# Side-chain edits in a minibinder against a Megamonas transcriptional regulator

The target is a helix-turn-helix transcriptional regulator from Megamonas.

Target sequence: MNNMKKIRESLQLTQVKVANDLKLSRQVYNFYENGKRNPDMQTLIKIADYYGVSIDYLLGRTNVIKPENIDEDDLLSKINTADSETKASVEQFLNYLLYEKERKNKEKNDNNAKKNTDNEIAI

Starting binder sequence: SPALPPAQGLARAIERTRRRIEEARGDARLQASLFSLLDLLEQLHRIAQQHVAREAEEEAEEEEEENQ

The predicted pose of the binder on its target:
Amino acid sequence: MNNMKKIRESLQLTQVKVANDLKLSRQVYNFYENGKRNPDMQTLIKIADYYGVSIDYLLGRTNVIKPENIDEDDLLSKINTADSETKASVEQFLNYLLYEKERKNKEKNDNNAKKNTDNEIAI
Amino acid sequence: SPALPPAQGLARAIERTRRRIEEARGDARLQASLFSLLDLLEQLHRIAQQHVAREAEEEAEEEEEENQ
């Protein structure tokens, strides 16, 4: 239901570590993660900030992080500390996203043309 | 020809950055900068993985349409 377990495991963190960092008991954190108890809004914001994700992602309202959610100024400030291999990997990622965006735009236009032709036949 | 999604490169960058954080023990300013970098890389890695999953889903949908 929520993405708390997924994000914690992707960061290779234990529930004990996260609970301690958030100043929660491990049992209370476990109840939040497994959906047995809902955190209040202040606690939810703390958890989202801790993991660096949106509240919507944390709650499972979205499973997609889209490129338009990337703040360019934030990207530039964070990448300054990166080594050259890491900068290259980020550049490759951005190029991939631009490439895919253009590819999907071409497919969308082609599908719309085919859809119109099918509608003419179905009178 | 489009390259594969760069999830492996981002995963390696994440592991290097985690190692750098451990090595930067005692340098709070550097660690804070490296944690900020790690947060960015993990966000980008999640996006890359989601694009891989979406491409597989779209490919399966196209195959079903052709077979029907």

All structures and outcomes here are computed, with changes in binding judged by a score for the predicted interface and not by experiment.

1. The first mutant changes L to N at position 41, in the binder's second helix. It is inferior by the score, and the starting design remains the current lead. L41 rests against target T86, whereas the N41 binder cannot be placed reliably on the target. A shorter, polar amide is probably a poor substitute for leucine beside the threonine's methyl group.

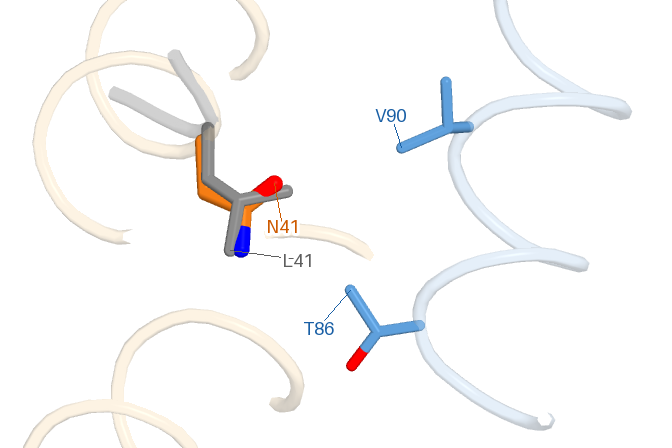
L to N at position 41, overlaid on the earlier pose, with the old side chain gray, the new one orange and target T86 and V90 blue. Here and below, any dashes link polar atoms that lie close in one sampled model; the text goes by what most predictions agree on, which may be fewer bonds.

2. Two edits in the second helix, S to E at position 33 and H to Y at position 51, give a mutant that is superior by the score, and both are carried forward. E33 touches target T81, as serine did. Y51 keeps the histidine's contacts with target Y96 and L97, adds I65 and E100, and hydrogen-bonds to the I65 backbone. Elsewhere, binder Q50 meets target I7, and binder E57 forms a salt bridge with target K6. Tyrosine's longer reach may help, but neither edit is tested alone.

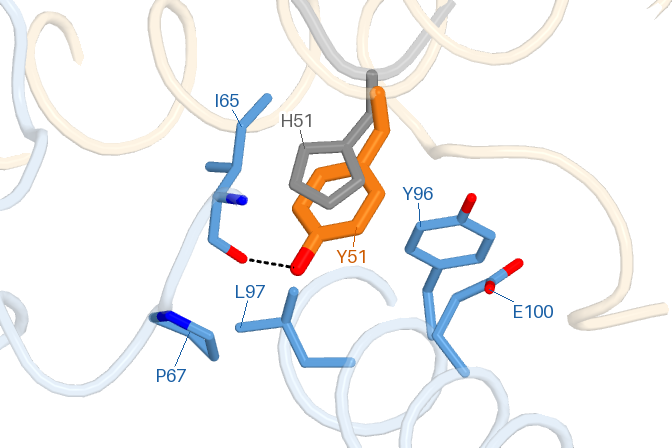
H to Y at position 51 among target I65, P67, Y96, L97 and E100, with the old binder overlaid on the new pose.

3. With L to A at position 37, the mutant is far inferior to the current lead by the score. L37 extends from the second helix to target I79 and A82, and without it no dependable complex is predicted. Alanine's lone methyl group presumably leaves this hydrophobic patch uncovered.

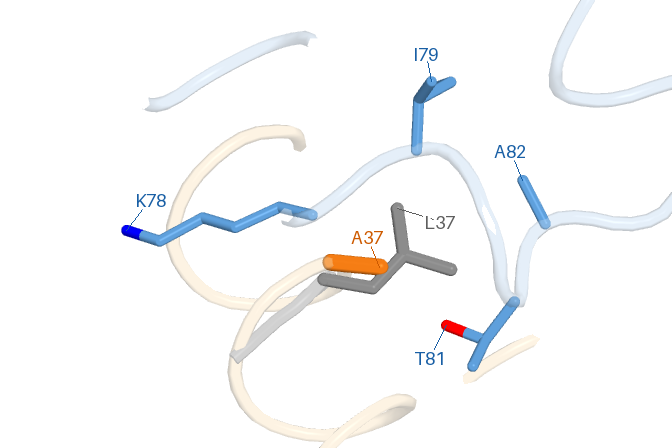
L to A at position 37, overlaid on the earlier pose beside target K78, I79, T81 and A82.

4. The edit A to K at position 13 falls in the first helix. By the score, this mutant is far inferior. A13 sits against target T86, while the lysine version has no well-defined placement. The likely difficulty is fitting a long, charged side chain where the helix passes close to the target.

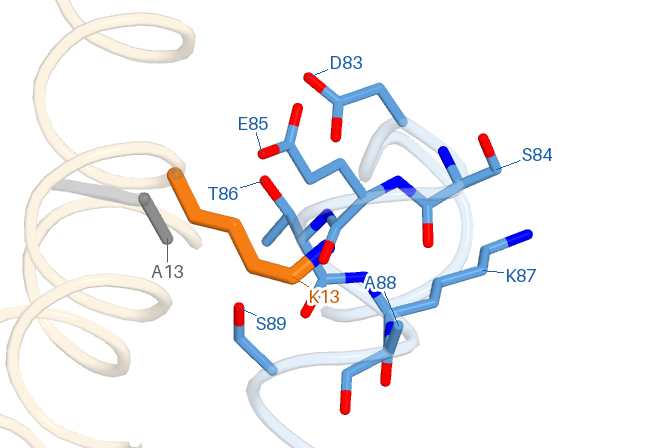
A to K at position 13, overlaid on the earlier pose along target residues D83 to S89.

5. This mutant pairs A to V at position 13 with L to Q at position 37 and is far inferior by the score. In the current lead, A13 meets target T86 and L37 meets target I79 and A82; the mutant's contacts are uncertain. Valine may crowd the first site, or glutamine may be too polar for the second, and the two effects cannot be separated.

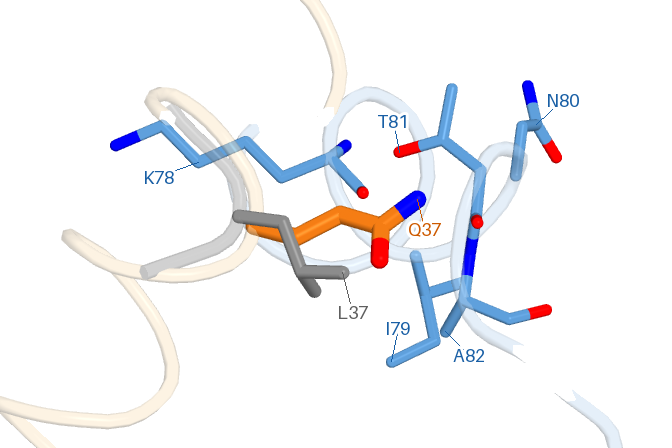
L to Q at position 37, overlaid on the earlier pose near target residues K78 to A82.

6. Changing L to W at position 37 makes the design far inferior by the score. The leucine's fit against target I79 and A82 gives way to an unreliable arrangement. Taken with the alanine and glutamine mutants, this suggests that the site needs a particular size and shape as well as nonpolar character, and that an indole ring is too bulky.

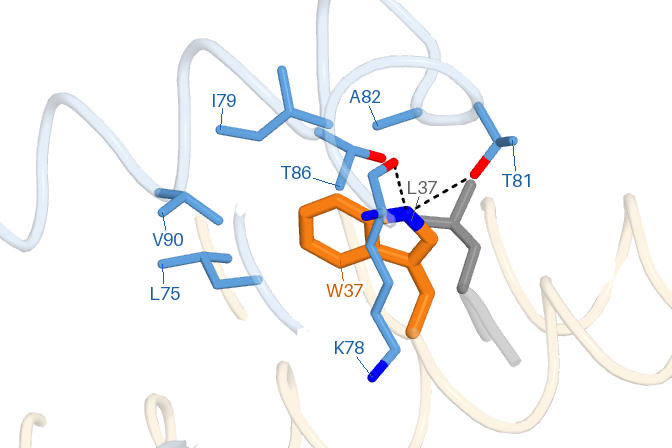
L to W at position 37, with target L75, K78, I79, A82, T86 and V90.

7. The edits L to M at position 10 and E to G at position 33 together prove far inferior by the score. L10, in the first helix, lies against target S89 and F93, and E33 against target T81, but the mutant cannot be positioned with confidence. Flexible methionine may pack less snugly, and glycine may loosen the second helix while giving up a contact.

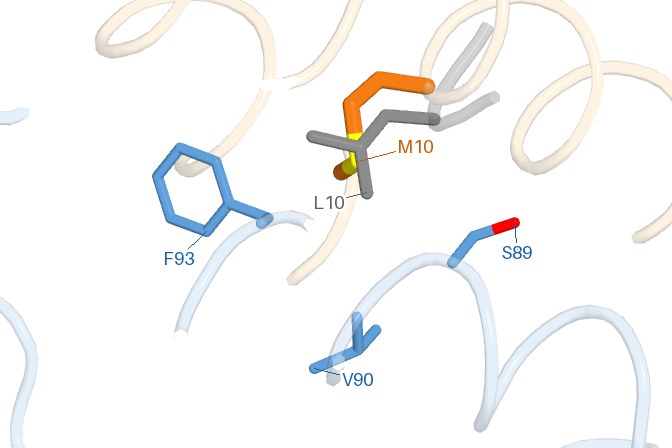
L to M at position 10, overlaid on the earlier pose next to target S89, V90 and F93.

8. A mutant with E to V at position 33 is far inferior by the score. Serine and glutamate both touch target T81 from here, yet valine yields no trustworthy complex. The site may prefer a polar group, or the helix may tolerate a β-branched residue poorly. The T81 contact alone does not explain so large a drop.

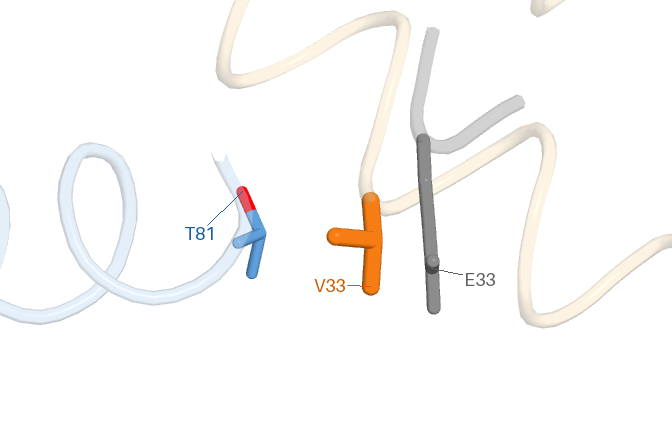
E to V at position 33, beside target T81.

9. Four edits come together: R to Y at position 20, Q to M at position 43, L to M at position 44 and E to P at position 57. The mutant is inferior by the score, and its placement is uncertain. In the current lead, R20 hydrogen-bonds to the backbone of target T81, Q43 grazes target N69, L44 nestles among target I70, V90 and F93, and E57 pairs with target K6. Lost polar bonds, altered packing or proline's disruption of the helix could each contribute.

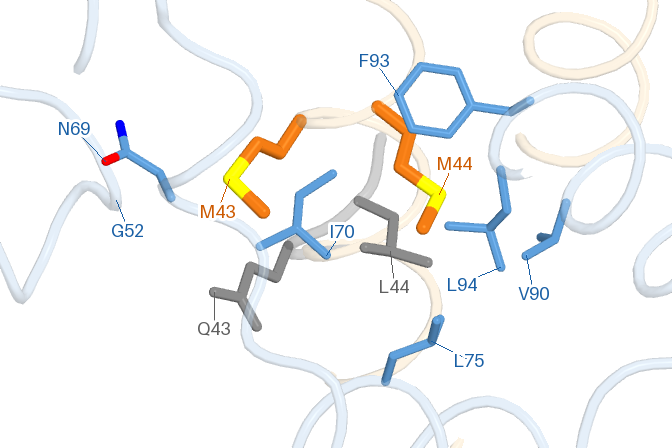
L to M at position 44 and Q to M at position 43, with target N69, I70, L75, V90 and F93.

10. Combining L to S at position 40 with E to R at position 55, both in the second helix, leaves the score about level, and neither edit is kept. S40 trades leucine's packing against target L75 and K78 for a hydrogen bond to K78. R55 loses the hydrogen bond to target Y96 and swaps one like-charged neighbor, target E100, for another, R103. Binder L44 picks up target L75, while binder D39 loses its salt bridge to target K78. Gains and losses appear to cancel.

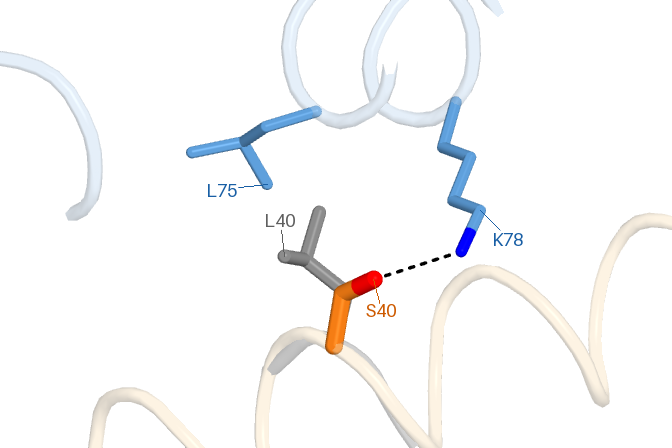
L to S at position 40 near target L75 and K78, with the old binder overlaid on the new pose.

11. This mutant carries L to Q at position 10, R to N at position 20, E to Q at position 33 and R to I at position 46. It is far inferior by the score, with no reliable pose. Before the edits, L10 covers target S89 and F93, R20 and E33 engage target T81, and R46 touches target L11 and hydrogen-bonds to the backbone of target Y50. Placing an amide against the F93 ring is one plausible cost, and removing two long hydrogen-bond donors is another.

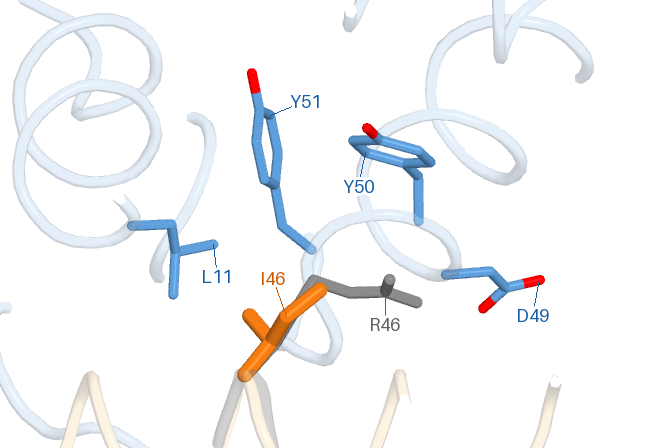
R to I at position 46, overlaid on the earlier pose by target L11, D49, Y50 and Y51.

12. The edit E to R at position 22 reverses a charge on the first helix. Superior by the score, the mutant becomes the current lead. E22 has no consistent partner, whereas R22 lies against target Q12, and the binder shifts its pose. Binder I21 now reaches target L11, and binder F35 reaches target I7 and S10. In exchange, binder S36 and D39 let go of target K78, and binder L44 leaves target I70. The benefit may come from this wider repositioning as much as from the arginine's own contact.

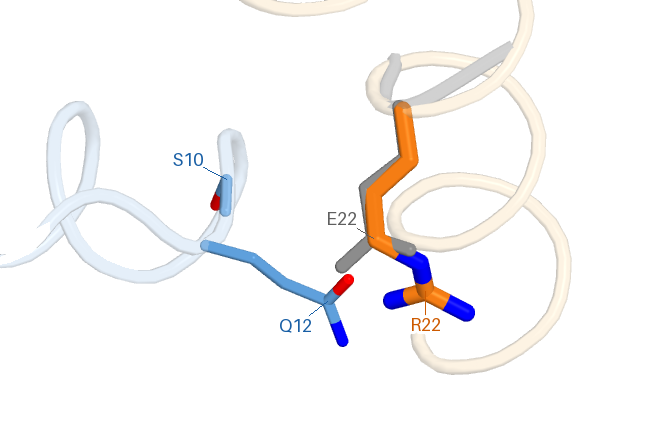
E to R at position 22 near target S10 and Q12, with the old binder overlaid on the new pose.

13. With R to L at position 22 and F to W at position 35, the design is far inferior by the score. In the current lead, R22 meets target Q12, and F35, on the second helix, sits among target I7, S10, L11, V53 and Y57. No secure arrangement emerges for the mutant. Tryptophan may overfill this largely hydrophobic pocket, although losing the arginine could matter too.

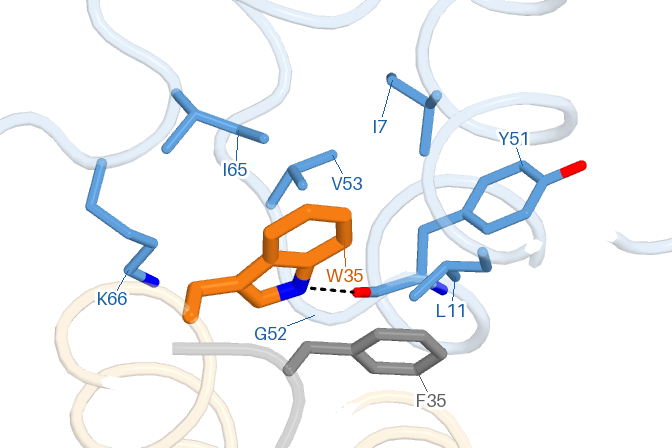
F to W at position 35, with target I7, L11, Y51, G52 and V53.

14. The pair A to G at position 13 and Q to F at position 43 is roughly equal to the current lead by the score and is not adopted. G13 retains only a trace of the contact with target T86. Q43 hydrogen-bonds to the target backbone at N63 and I65, whereas F43 spreads over target I65, K66, P67 and I70. Other contacts come and go: binder L10 gains target V90, for example, while binder L44 loses target I65 and L75. Added nonpolar packing may offset the lost hydrogen bonds.

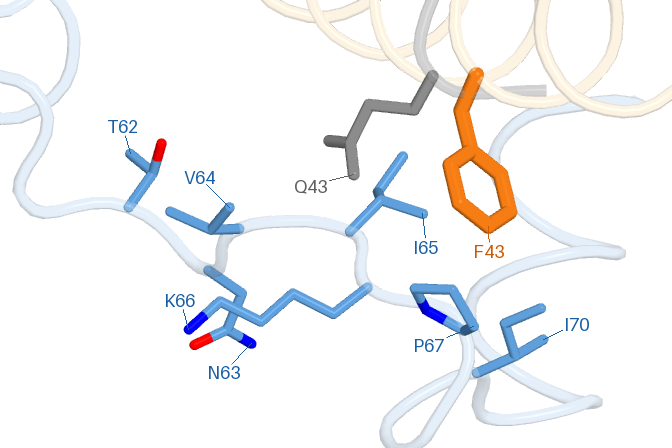
Q to F at position 43, alongside target residues T62 to P67 and I70.

15. Four edits fall in the second helix: A to R at position 28, A to L at position 32, L to V at position 40 and Y to K at position 51. The mutant is superior by the score, and all four pass into the current lead. Both alanines merely brush target G52, but R28 forms a salt bridge with target D49, and L32 reaches target V53 and S54. V40 keeps target I65 and exchanges L75 for K78. K51 preserves the packing against target Y96, L97 and E100 and adds a salt bridge to E100, while binder E55 pairs with target R103. Better charge matching is a plausible explanation, though no single edit can be credited.

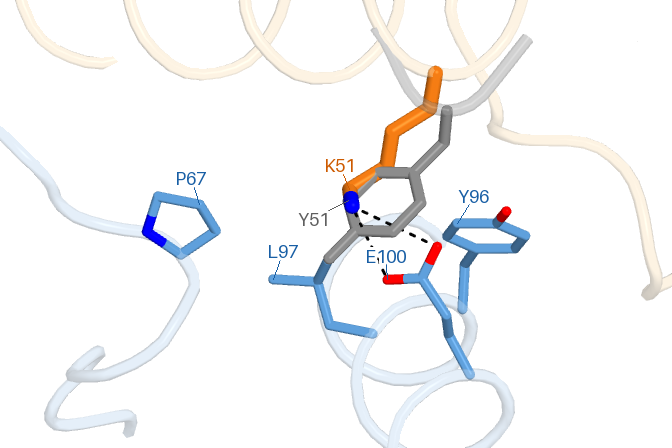
Y to K at position 51, with target P67, Y96, L97 and E100.

16. In the first helix, A to G at position 13 accompanies E to A at position 23. By the score this mutant is superior, and both edits are kept. G13 has only slight contact with target T86, and position 23 has no regular partner before or after. The binder's N-terminal loop changes its hold: L4 gains target F93 and Y96, and P5 gains target Q92, as P6 releases target Q92 and F93. Binder K51 also loses its packing against target E100. Contacts at the edited positions do not explain the improvement.

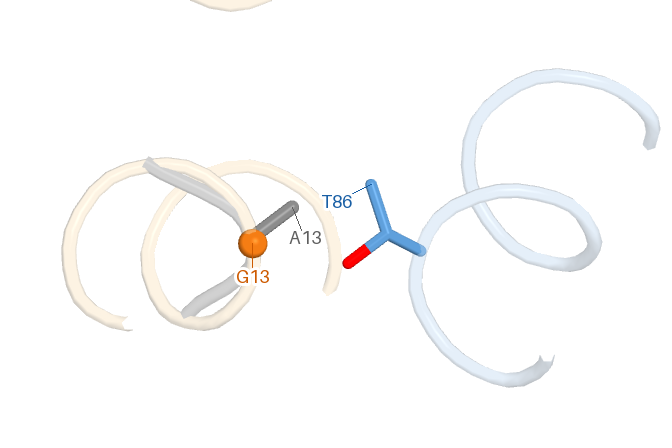
A to G at position 13, beside target T86.

17. The edits I to G at position 47 and A to D at position 48, in the second helix, produce a mutant far inferior by the score. I47 lies against target I65, P67 and F93, and A48 also touches F93; the mutant has no dependable placement. Glycine probably leaves a gap, and aspartate would bring a negative charge against an aromatic ring. Either could account for the loss.

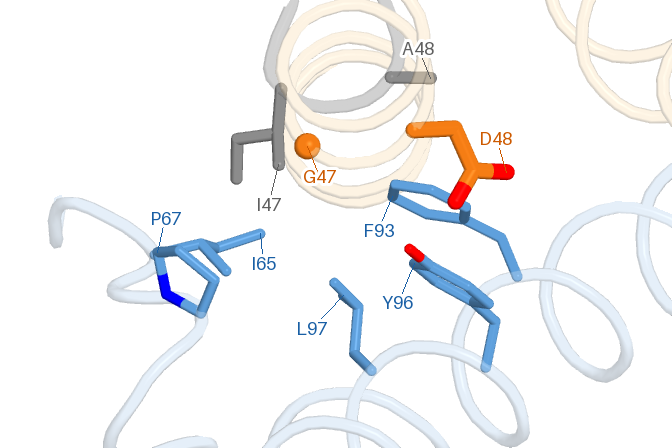
I to G at position 47 and A to D at position 48, overlaid on the earlier pose with target I65, P67, F93, Y96 and L97.

The best design overall is mutant 16, which also inherits edits from mutants 2, 12 and 15. It is far superior to the starting design by the score, and its interface is predicted with confidence.

Final binder sequence: SPALPPAQGLARGIERTRRRIRAARGDRRLQLELFSLLDVLEQLHRIAQQKVAREAEEEAEEEEEENQ

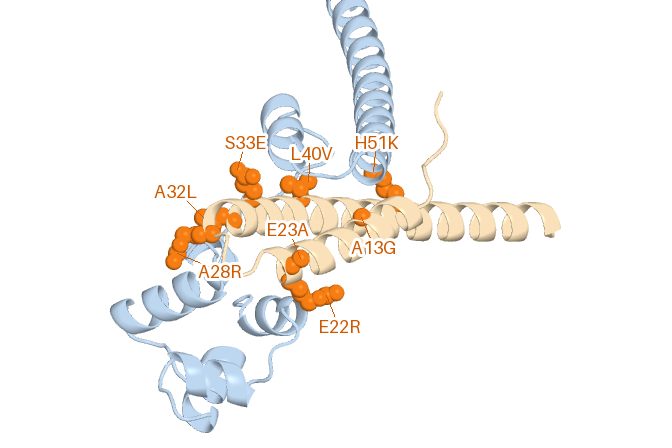
The whole final complex, with the target pale blue, the binder pale orange and side chains that differ from the start as orange spheres.

The predictions favor a binder with closely fitted nonpolar side chains at the center of the interface. Binder L37 covers target I79 and A82, and binder L41 covers target T86; single edits support both choices. Binder L10, L44, I47 and A48 gather around target F93, and binder F35 occupies the pocket of target I7, L11, V53 and Y57, though these positions are tested only in combination. Position 13, facing target T86, is best kept as small as alanine or glycine.

Around this center, the predictions favor long polar side chains: arginine at position 22 by target Q12, and R20 and E33 by target T81. The best design also matches charges, setting binder R12 and R16 against the target's D83 and E85 patch, R28 against target D49, E42 against target K6 and K51 against target E100. Positions 40, 43 and 51 appear to accept varied chemistry.

The changes to avoid, as predicted, are shrinking or enlarging L37 and placing asparagine at position 41, lysine at 13 or valine at 33. With less certainty, the same applies to a larger ring at position 35 and to glycine or polar groups in place of the nonpolar residues around target F93.